Redesigning a nanobody against a GIY-YIG domain, one design at a time

The target is a bacterial GIY-YIG domain-containing protein, and the sequence shown may be just one domain of it.

Target sequence: MFYIYVLESLKNDSLYIGWTTDLKKRLQEHNQGLNLSTKRHKPWKLIYYEACLNKKDAARREKWLKSTHGWRMFKARIREYVHEKSKDLNRNSTTG

The binder is a nanobody of 124 residues, numbered here sequentially along the chain, not by an antibody scheme.

Starting binder sequence: QVQLVESVGGLVQPGDSLRLSCAASGPVLSIDIMAWFRQVPGKEREFVSHILFDGRTNYADSVEGRFTISRDSAKRTVYLQMNTLAPEDTAAYYCAAKYAYLDSDGLIPREWSWGQGTLVTVSS

The two are predicted to dock like this:
């Protein structure tokens, strides 16, 4: 089984998209600082994943999610999560 | 990243209307929030209105019913329609956007960008 996953940084709300055969191990590696690209933004939270049986399908899906069209479709797929996070990110926009 | 260019404000009389616009440019994956803030000199910047990626809107109590936020179909330009303007609406108005982009490290940072501000003066 191949997993395409999306992480959200608890430090600064950055996102990271990858794929793996083992979600739990990969999340632990990111949070242990074993990935140079993601270690500066740890800790990470898993917010979404998809699973498929073929490595090439997973790799193509990851690339697509990083495109403008794929990203737009992904945000629509998780619209309620993004909406709730937008409320959290808007706390500096409260009325006086 | 994203750059915001605001329309020219103006000097108007009480009761008049004015429409501000703000255009976002630059490479992005998405613009998640577009917002208006305002600041009277010597006071803290205050929230006016925002529009979220899914079209949901929110307004400060002081402007609700008088101001309307909207955006174009490409979701790159936000508008603030200001009706029934009063002297207390006199401020510098700032456009802001929260956006996501893909960086060279394969991360997707999410950042705020701000316009230069535009002055709206409502004469007493």
């Amino acid at each position: 089984m191949f997993y395409i996953y999306v992480l959200e940084s608890l430090k600064n709300d950055s996102l990271y998209i990858g794929w793996t055969t083992d979600l739990k191990k990969r999340l632990q590696e990111h949070n242990q600082g074993l990935n140079l690209s993601t270690k500066r933004h740890k800790p990470w939270k898993l917010i979404y994943y998809e699973a498929c049986l073929n490595k090439k399908d997973a790799a193509r899906r990851e690339k697509w999610l990083k495109s403008t069209h794929g990203w737009r479709m992904f945000k629509a797929r998780i619209r309620e999560y993004v909406h709730e996070k937008s409320k959290d990110l808007n706390r500096n926009s409260t009325t006086g | 990243q994203v750059q915001l260019v605001e329309s020219v404000g103006g000097l108007v009389q009480p009761g008049d209307s004015l429409r501000l616009s703000c255009a976002a440019s630059g490479p992005v994956l998405s613009i998640d929030i577009m917002a208006w803030f305002r600041q009277v000199p010597g006071k803290e910047r205050e929230f006016v209105s925002h529009i979220l990626f899914d079209g949901r809107t929110n307004y400060a109590d002081s402007v609700e019913g008088r101001f309307t936020i909207s955006r174009d179909s490409a979701k790159r330009t936000v508008y603030l329609q200001m009706n029934t303007l009063a002297p207390e609406d006199t401020a510098a108005y700032y456009c802001a956007a929260k956006y996501a982009y893909l960086d060279s490290d394969g991360l997707i940072p999410r950042e705020w960008s701000w316009g230069q501000g535009t002055l709206v003066t409502v004469s007493s």

All the structures are computed models, and the shifts in binding reflect how well a structure prediction model scored each variant's interface; nothing was measured.

The modelled site has two parts. One is a helical face rich in positive charge, where the target's Trp71, Lys75, Arg79, His83 and Ser86 meet the binder's first two binding loops, CDR1 and CDR2. The other is a strand, Asp13 to Ile17, which together with nearby Ser37, His41 and Trp44 meets the third loop, CDR3. In the starting model, binder Ile108 paired backbone to backbone with target Leu15, and binder Asp32 formed a salt bridge with target Lys75. Each design below was built on the best one so far, the incumbent.

The first design carried Arg56→Tyr, in CDR2. Arg56 formed a salt bridge with the target's Glu80 and a hydrogen bond with His83. The mutant was more likely to bind, by the model, and became the incumbent. Tyr56 gave up both polar links but still lay against His83. A likely reason is that an uncharged aromatic sits more easily than arginine on such a positively charged surface.

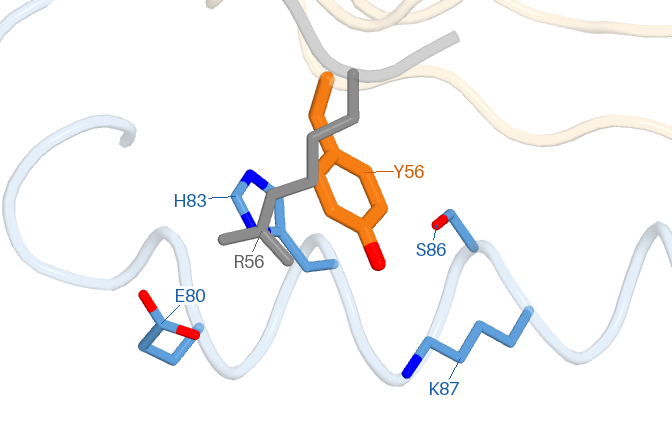
Arg56→Tyr, with the old side chain in gray, the new one in orange and target residues Glu80, His83, Ser86 and Lys87 in blue. Dashes in these pictures mark polar contacts in a single prediction; the text follows the consensus of the predictions, so the two can differ.

Next came Arg110→Tyr + Trp112→Val, both in CDR3. Arg110 paired with Glu8 and Asp13 of the target, while Trp112 rested against Leu89. This design ranked far worse in silico, and the incumbent stayed. Tyr110 touched Leu15 and Trp71, but Val112 had no steady contact. The smaller side chain at 112 may have left Leu89 uncovered, though the two changes can't be separated.

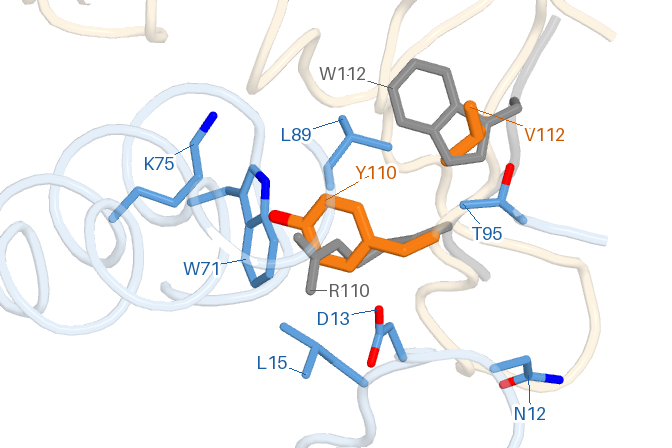
Arg110→Tyr + Trp112→Val, near target residues Asp13, Leu15, Trp71 and Leu89.

The third design tested Pro109→Ser alone. Pro109, in CDR3, only grazed the target's Ser14. The model saw practically no difference, and the incumbent was kept. Ser109 grazed Ser14 just as lightly, so there was probably little at this position to lose.

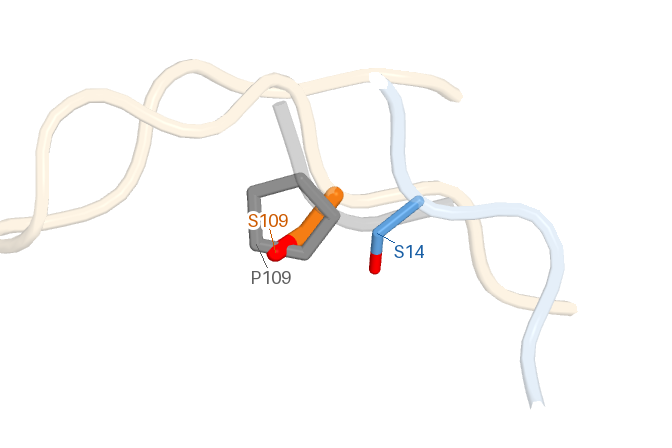
Pro109→Ser, beside target residue Ser14.

Then came Ser30→Gly + Phe53→Tyr + Pro109→Ile. Ser30, in CDR1, hydrogen-bonded to Trp71 and Lys75; Phe53, in CDR2, lay on Lys75, Ala76 and Val82. Predicted binding was about level, so the incumbent stood. Gly30 lost its contacts, Tyr53 hydrogen-bonded to the backbone of Lys75 and Ala76, and Ile109 brushed Ser14 and His41. The bonds gained by Tyr53 may have offset those lost with Ser30.

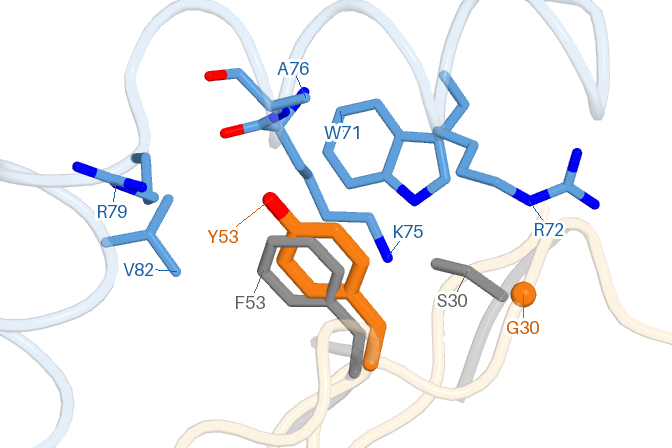
Ser30→Gly + Phe53→Tyr, near target residues Trp71, Lys75, Ala76 and Val82.

Leu52→His + Arg110→Tyr followed. Leu52, in CDR2, nestled against Val82, His83 and Ser86, and Arg110 again paired with Glu8. The design underperformed in silico and was dropped. His52 kept Val82 and His83 and hydrogen-bonded to Ser86, while Tyr110 touched Asp13, Leu15 and Trp71. Histidine is more polar than leucine, which may suit this spot less, but the pairing leaves the cause open.

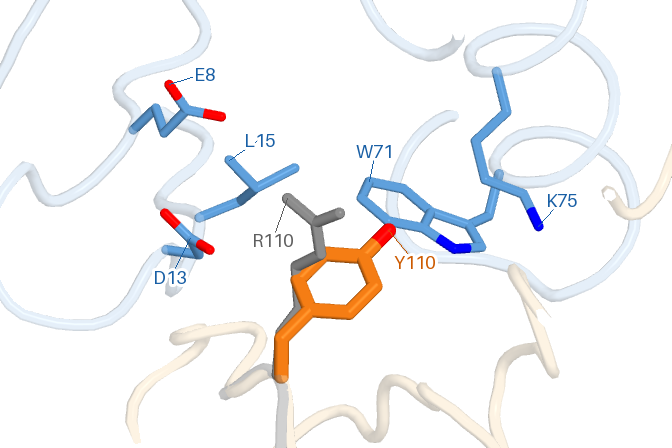
Arg110→Tyr, near target residues Glu8, Asp13, Leu15 and Trp71.

The sixth design combined Leu29→Tyr + Tyr56→Gln + Ile108→Asn. Leu29, in CDR1, sat on Trp71; Tyr56 lay on His83; and Ile108 touched Leu15, Ile17 and Trp71 besides its backbone pairing. By the model this was far less likely to bind, and the incumbent remained. The prediction no longer settled on one placement, so no new contacts can be read from it. Putting polar asparagine among those greasy neighbors is a plausible contributor.

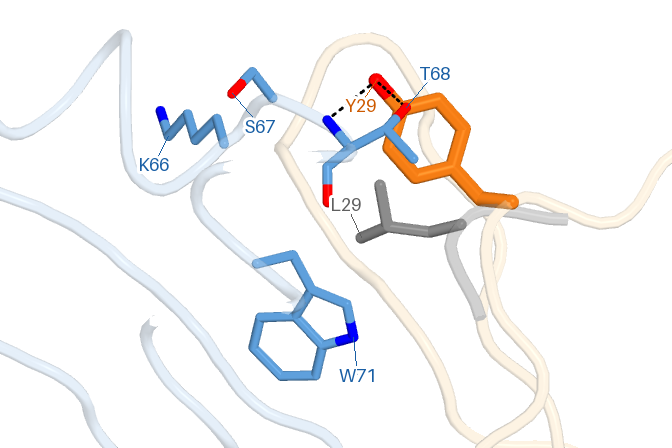
Leu29→Tyr, near target residues Lys66, Ser67, Thr68 and Trp71.

Asp105→Ala was tried by itself. In the incumbent, this CDR3 residue lightly brushed the target's Ser37. The ranking hardly moved, and the mutation was not carried forward. Ala105 made similarly faint contact with Tyr16 and Ser37, which suggests that the aspartate's charge did little here.

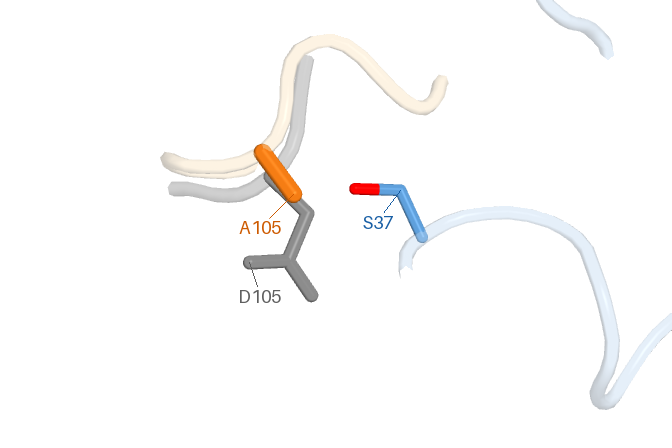
Asp105→Ala, beside target residue Ser37.

The following design joined Phe53→Trp + Tyr56→Asp + Leu107→Gln. Leu107, in CDR3, lay against His41 and Trp44; Phe53 and Tyr56 made the contacts already described. It ranked far worse in silico, leaving the incumbent in place. Trp53 kept Lys75 and Val82, Asp56 hydrogen-bonded to His83, and Gln107 bonded to His41 and the backbone of Ser37. Even with these new bonds, polar glutamine may be a poor replacement for leucine beside Trp44.

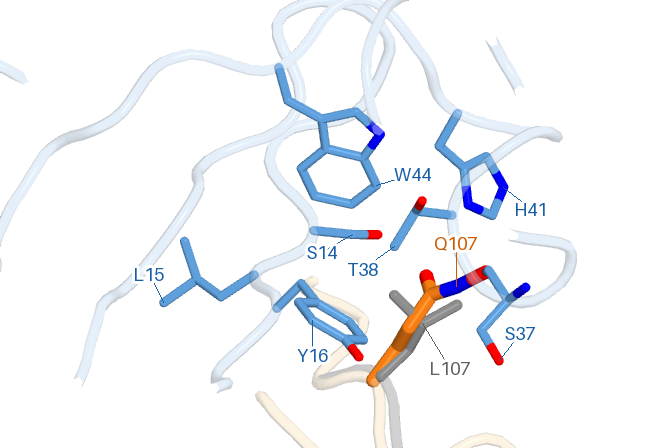
Leu107→Gln, near target residues Tyr16, Ser37, His41 and Trp44.

Ala100→Leu + Leu107→Glu changed CDR3 at two points. Ala100 barely met Trp71, and Leu107 held His41 and Trp44. Predicted binding fell sharply, and the incumbent stayed. The binder shifted on the target: Glu107 formed a salt bridge with Arg40, and Leu100 made a backbone hydrogen bond to Trp71. A charged side chain was probably unwelcome in Leu107's greasy position, although the shift blurs any comparison.

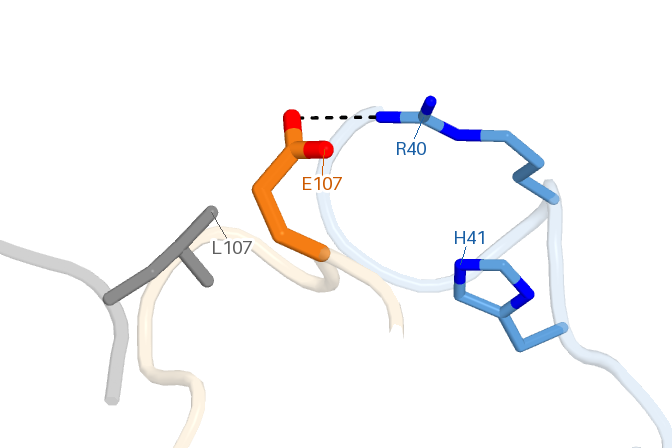
Leu107→Glu, with the old binder laid onto the new pose, near target residues Arg40 and His41.

Leu29→Glu + Leu107→Ile came next. Leu29 sat on Trp71, and Leu107 on His41 and Trp44. This pair outperformed the incumbent in silico and replaced it. Ile107 reached Tyr16, Thr38, His41 and Trp44, while Glu29 only skimmed Arg72. Isoleucine kept the greasy character at 107 and touched more of the target, which may have helped, but glutamate's share is unknown.

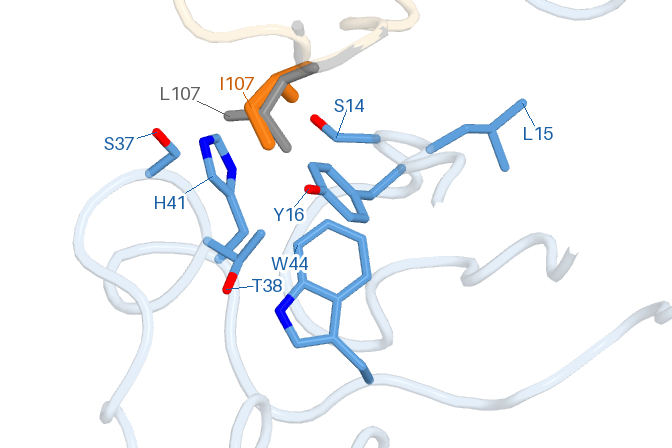
Leu107→Ile, near target residues Tyr16, Thr38, His41 and Trp44.

Asp105→Ala returned, now as Asp105→Ala + Pro109→Arg. Asp105 made a backbone hydrogen bond to Ser37, and Pro109 grazed Ser14. The model ranked the design about equal to the incumbent, which was retained. Ala105 kept that bond, as a backbone contact can survive a change of side chain, and Arg109 lay against His41.

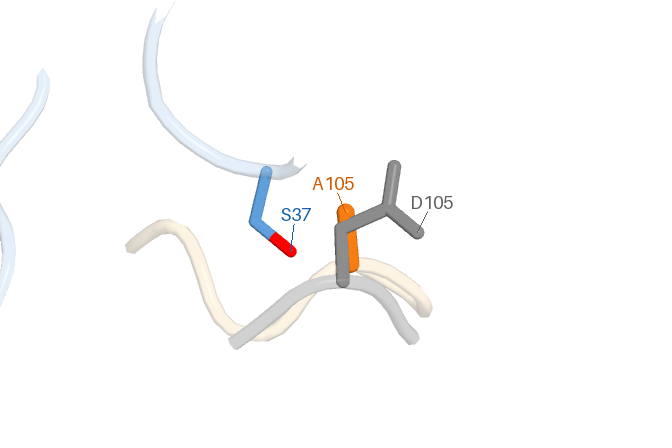
Asp105→Ala, beside target residue Ser37.

Leu52→Ser + Trp112→Ile was next. Leu52 touched His83 and Ser86, and Trp112 covered Leu89. In silico it ranked far worse, so it was set aside. Ser52 barely reached His83, while Ile112 still touched Leu89. Serine is small and polar, so it probably filled Leu52's place poorly.

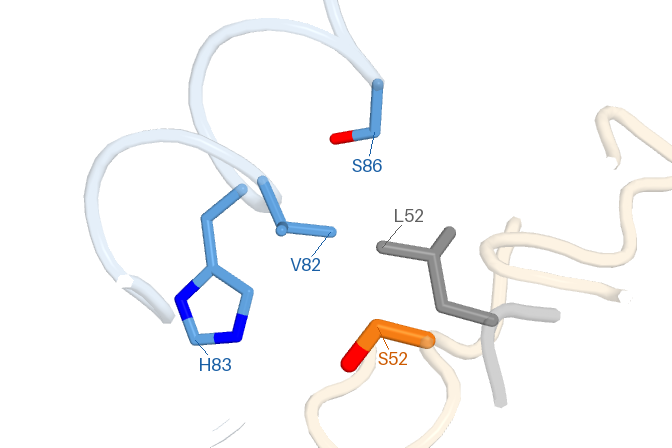
Leu52→Ser, near target residues Val82, His83 and Ser86.

Leu52→Ile + Tyr56→Pro altered two CDR2 residues, the first on His83 and Ser86, the second on His83. The model judged this design much less likely to bind, and the incumbent held. Yet Ile52 and Pro56 touched the same target residues as before, so the contacts don't explain the drop.

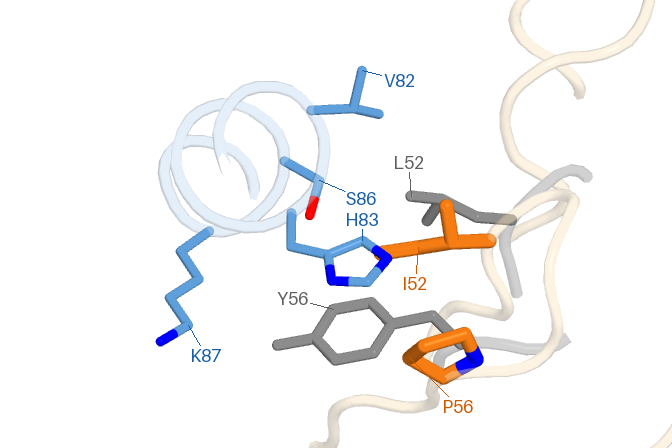
Leu52→Ile + Tyr56→Pro, near target residues His83 and Ser86.

Leu52→Ser + Asp54→Leu also changed CDR2. Leu52 had its usual contacts, and Asp54 hydrogen-bonded to His83. Predicted binding was far weaker, and the design went no further. Ser52 had no steady contact, and Leu54 lay on Ala76 and Arg79. Losing Leu52's greasy contact may again have hurt, but the lost Asp54 bond is confounded with it.

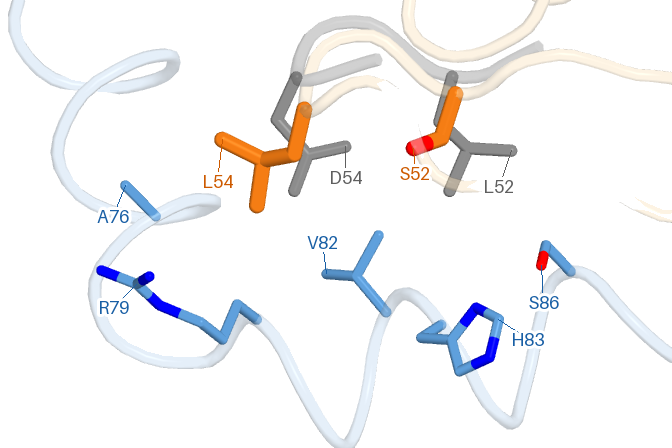
Leu52→Ser + Asp54→Leu, near target residues Ala76, Arg79, His83 and Ser86.

With Leu52→Gln + Ile107→Gln, glutamine replaced the side chain on His83 and Ser86 and the one among Tyr16, Thr38, His41 and Trp44. The design ranked far worse by the model, and the incumbent was unchanged. Gln52 hydrogen-bonded to Ser86, and Gln107 to the backbone of Ser37. These bonds may not have repaid the loss of two greasy side chains.

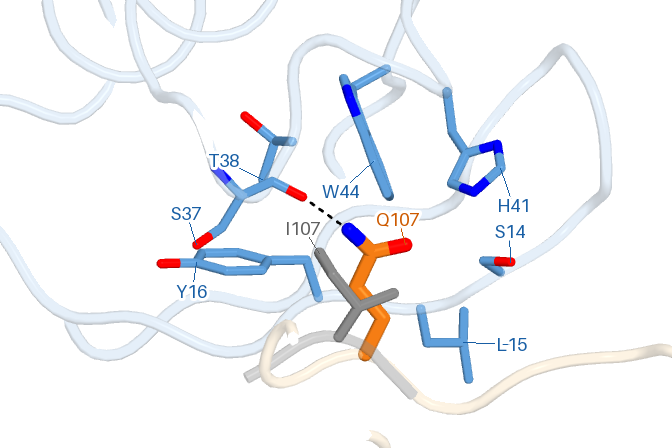
Ile107→Gln, near target residues Tyr16, Ser37, Thr38, His41 and Trp44.

Tyr56→Arg + Ile107→Leu + Pro109→Lys restored two starting residues and added a lysine. Tyr56 lay on His83, Ile107 in its four-residue patch, and Pro109 near Ser14. This combination underperformed in silico and was not adopted. Arg56 regained its salt bridge with Glu80, Leu107 kept only Tyr16 and His41, and Lys109 hydrogen-bonded to His41. Extra positive charge facing a basic surface is one possible cause.

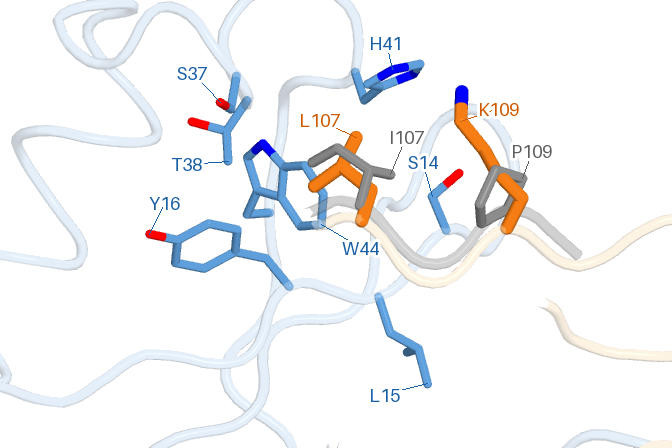
Ile107→Leu + Pro109→Lys, near target residues Ser14, Tyr16, His41 and Trp44.

Phe53→Leu + Pro109→Arg + Arg110→Leu followed. Phe53 lay on Lys75 and Ala76, Pro109 grazed Ser14, and Arg110 formed salt bridges with Glu8 and Asp13. The model ranked it better, making it the incumbent. Leu53 touched Arg72, Arg109 met His41, and Leu110 rested on Asp13. The contacts don't show why losing two salt bridges was tolerated, or which mutation helped.

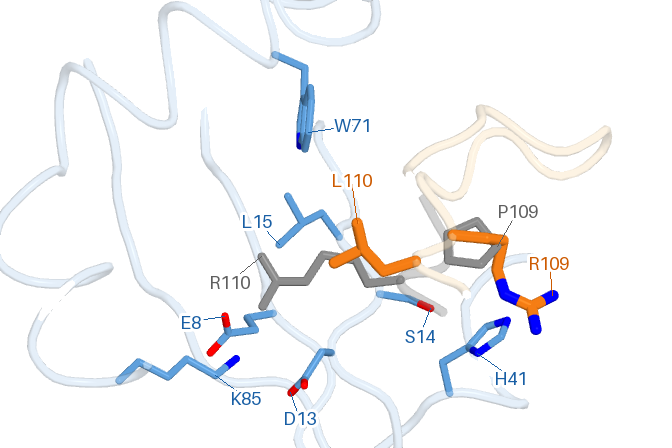
Pro109→Arg + Arg110→Leu, near target residues Glu8, Asp13, Ser14 and His41.

Last came Leu52→Phe + Arg109→Lys. Leu52 touched Ser86, and Arg109 touched His41. It was far less likely to bind, by the model, so the incumbent survived. Phe52 contacted Val82 and Ser86, while Lys109 only skimmed Ser14 and His41. Phenylalanine may be too bulky for Leu52's place, though the change at 109 came with it.

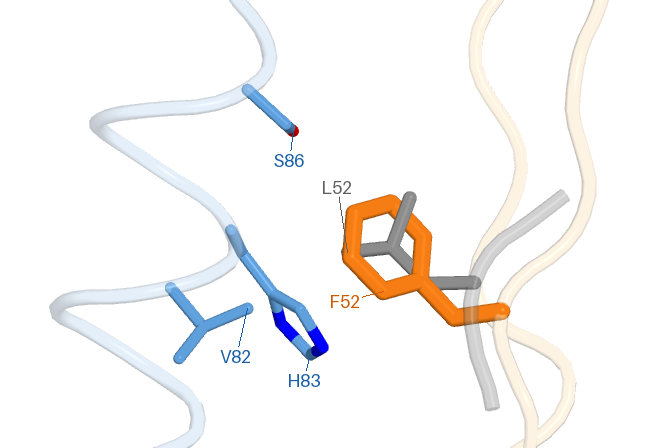
Leu52→Phe, near target residues Val82, His83 and Ser86.

The best design overall was therefore the one with Phe53→Leu + Pro109→Arg + Arg110→Leu, built on Arg56→Tyr and Leu29→Glu + Leu107→Ile. It ranked far better in silico than the starting nanobody.

Final binder sequence: QVQLVESVGGLVQPGDSLRLSCAASGPVESIDIMAWFRQVPGKEREFVSHILLDGYTNYADSVEGRFTISRDSAKRTVYLQMNTLAPEDTAAYYCAAKYAYLDSDGIIRLEWSWGQGTLVTVSS

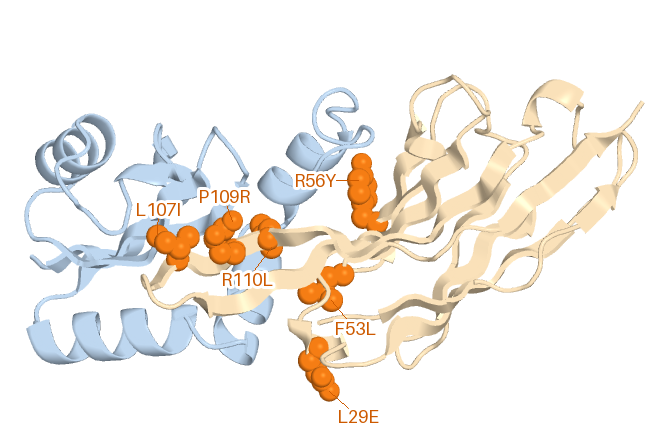
The whole final complex, with the target in pale blue, the binder in pale orange and the side chains that differ from the start as orange spheres.

What does this target want from a binder? The predictions favor a greasy, mid-sized side chain at 107, among Tyr16, Thr38, His41 and Trp44. Isoleucine was in a winning pair, while glutamine and glutamate appeared only in designs that fell sharply. They also favor leucine at 52, against His83 and Ser86: histidine, serine, isoleucine, glutamine and phenylalanine all came with losses, though never alone. Tyrosine at 56, resting on His83, has the clearest support, because its gain was isolated.

Ile108, with its backbone pairing to Leu15, and Trp112, near Leu89, look worth keeping, but they too were changed only in combinations. So does Asp54, which bonds to His83. Asp32, in its salt bridge with Lys75, was never tested; negative charge is a sensible match there. At 110, leucine was part of a winning design and tyrosine of two losing ones, so the original salt bridges seem dispensable. Positions 105 and 109 look forgiving: alanine at 105 and serine at 109 changed little on their own.

The things to avoid, on this evidence, are polar or charged side chains at 107, substitutions at Leu52 and, more tentatively, added positive charge at 56. A new hydrogen bond was often poor compensation for a lost greasy contact.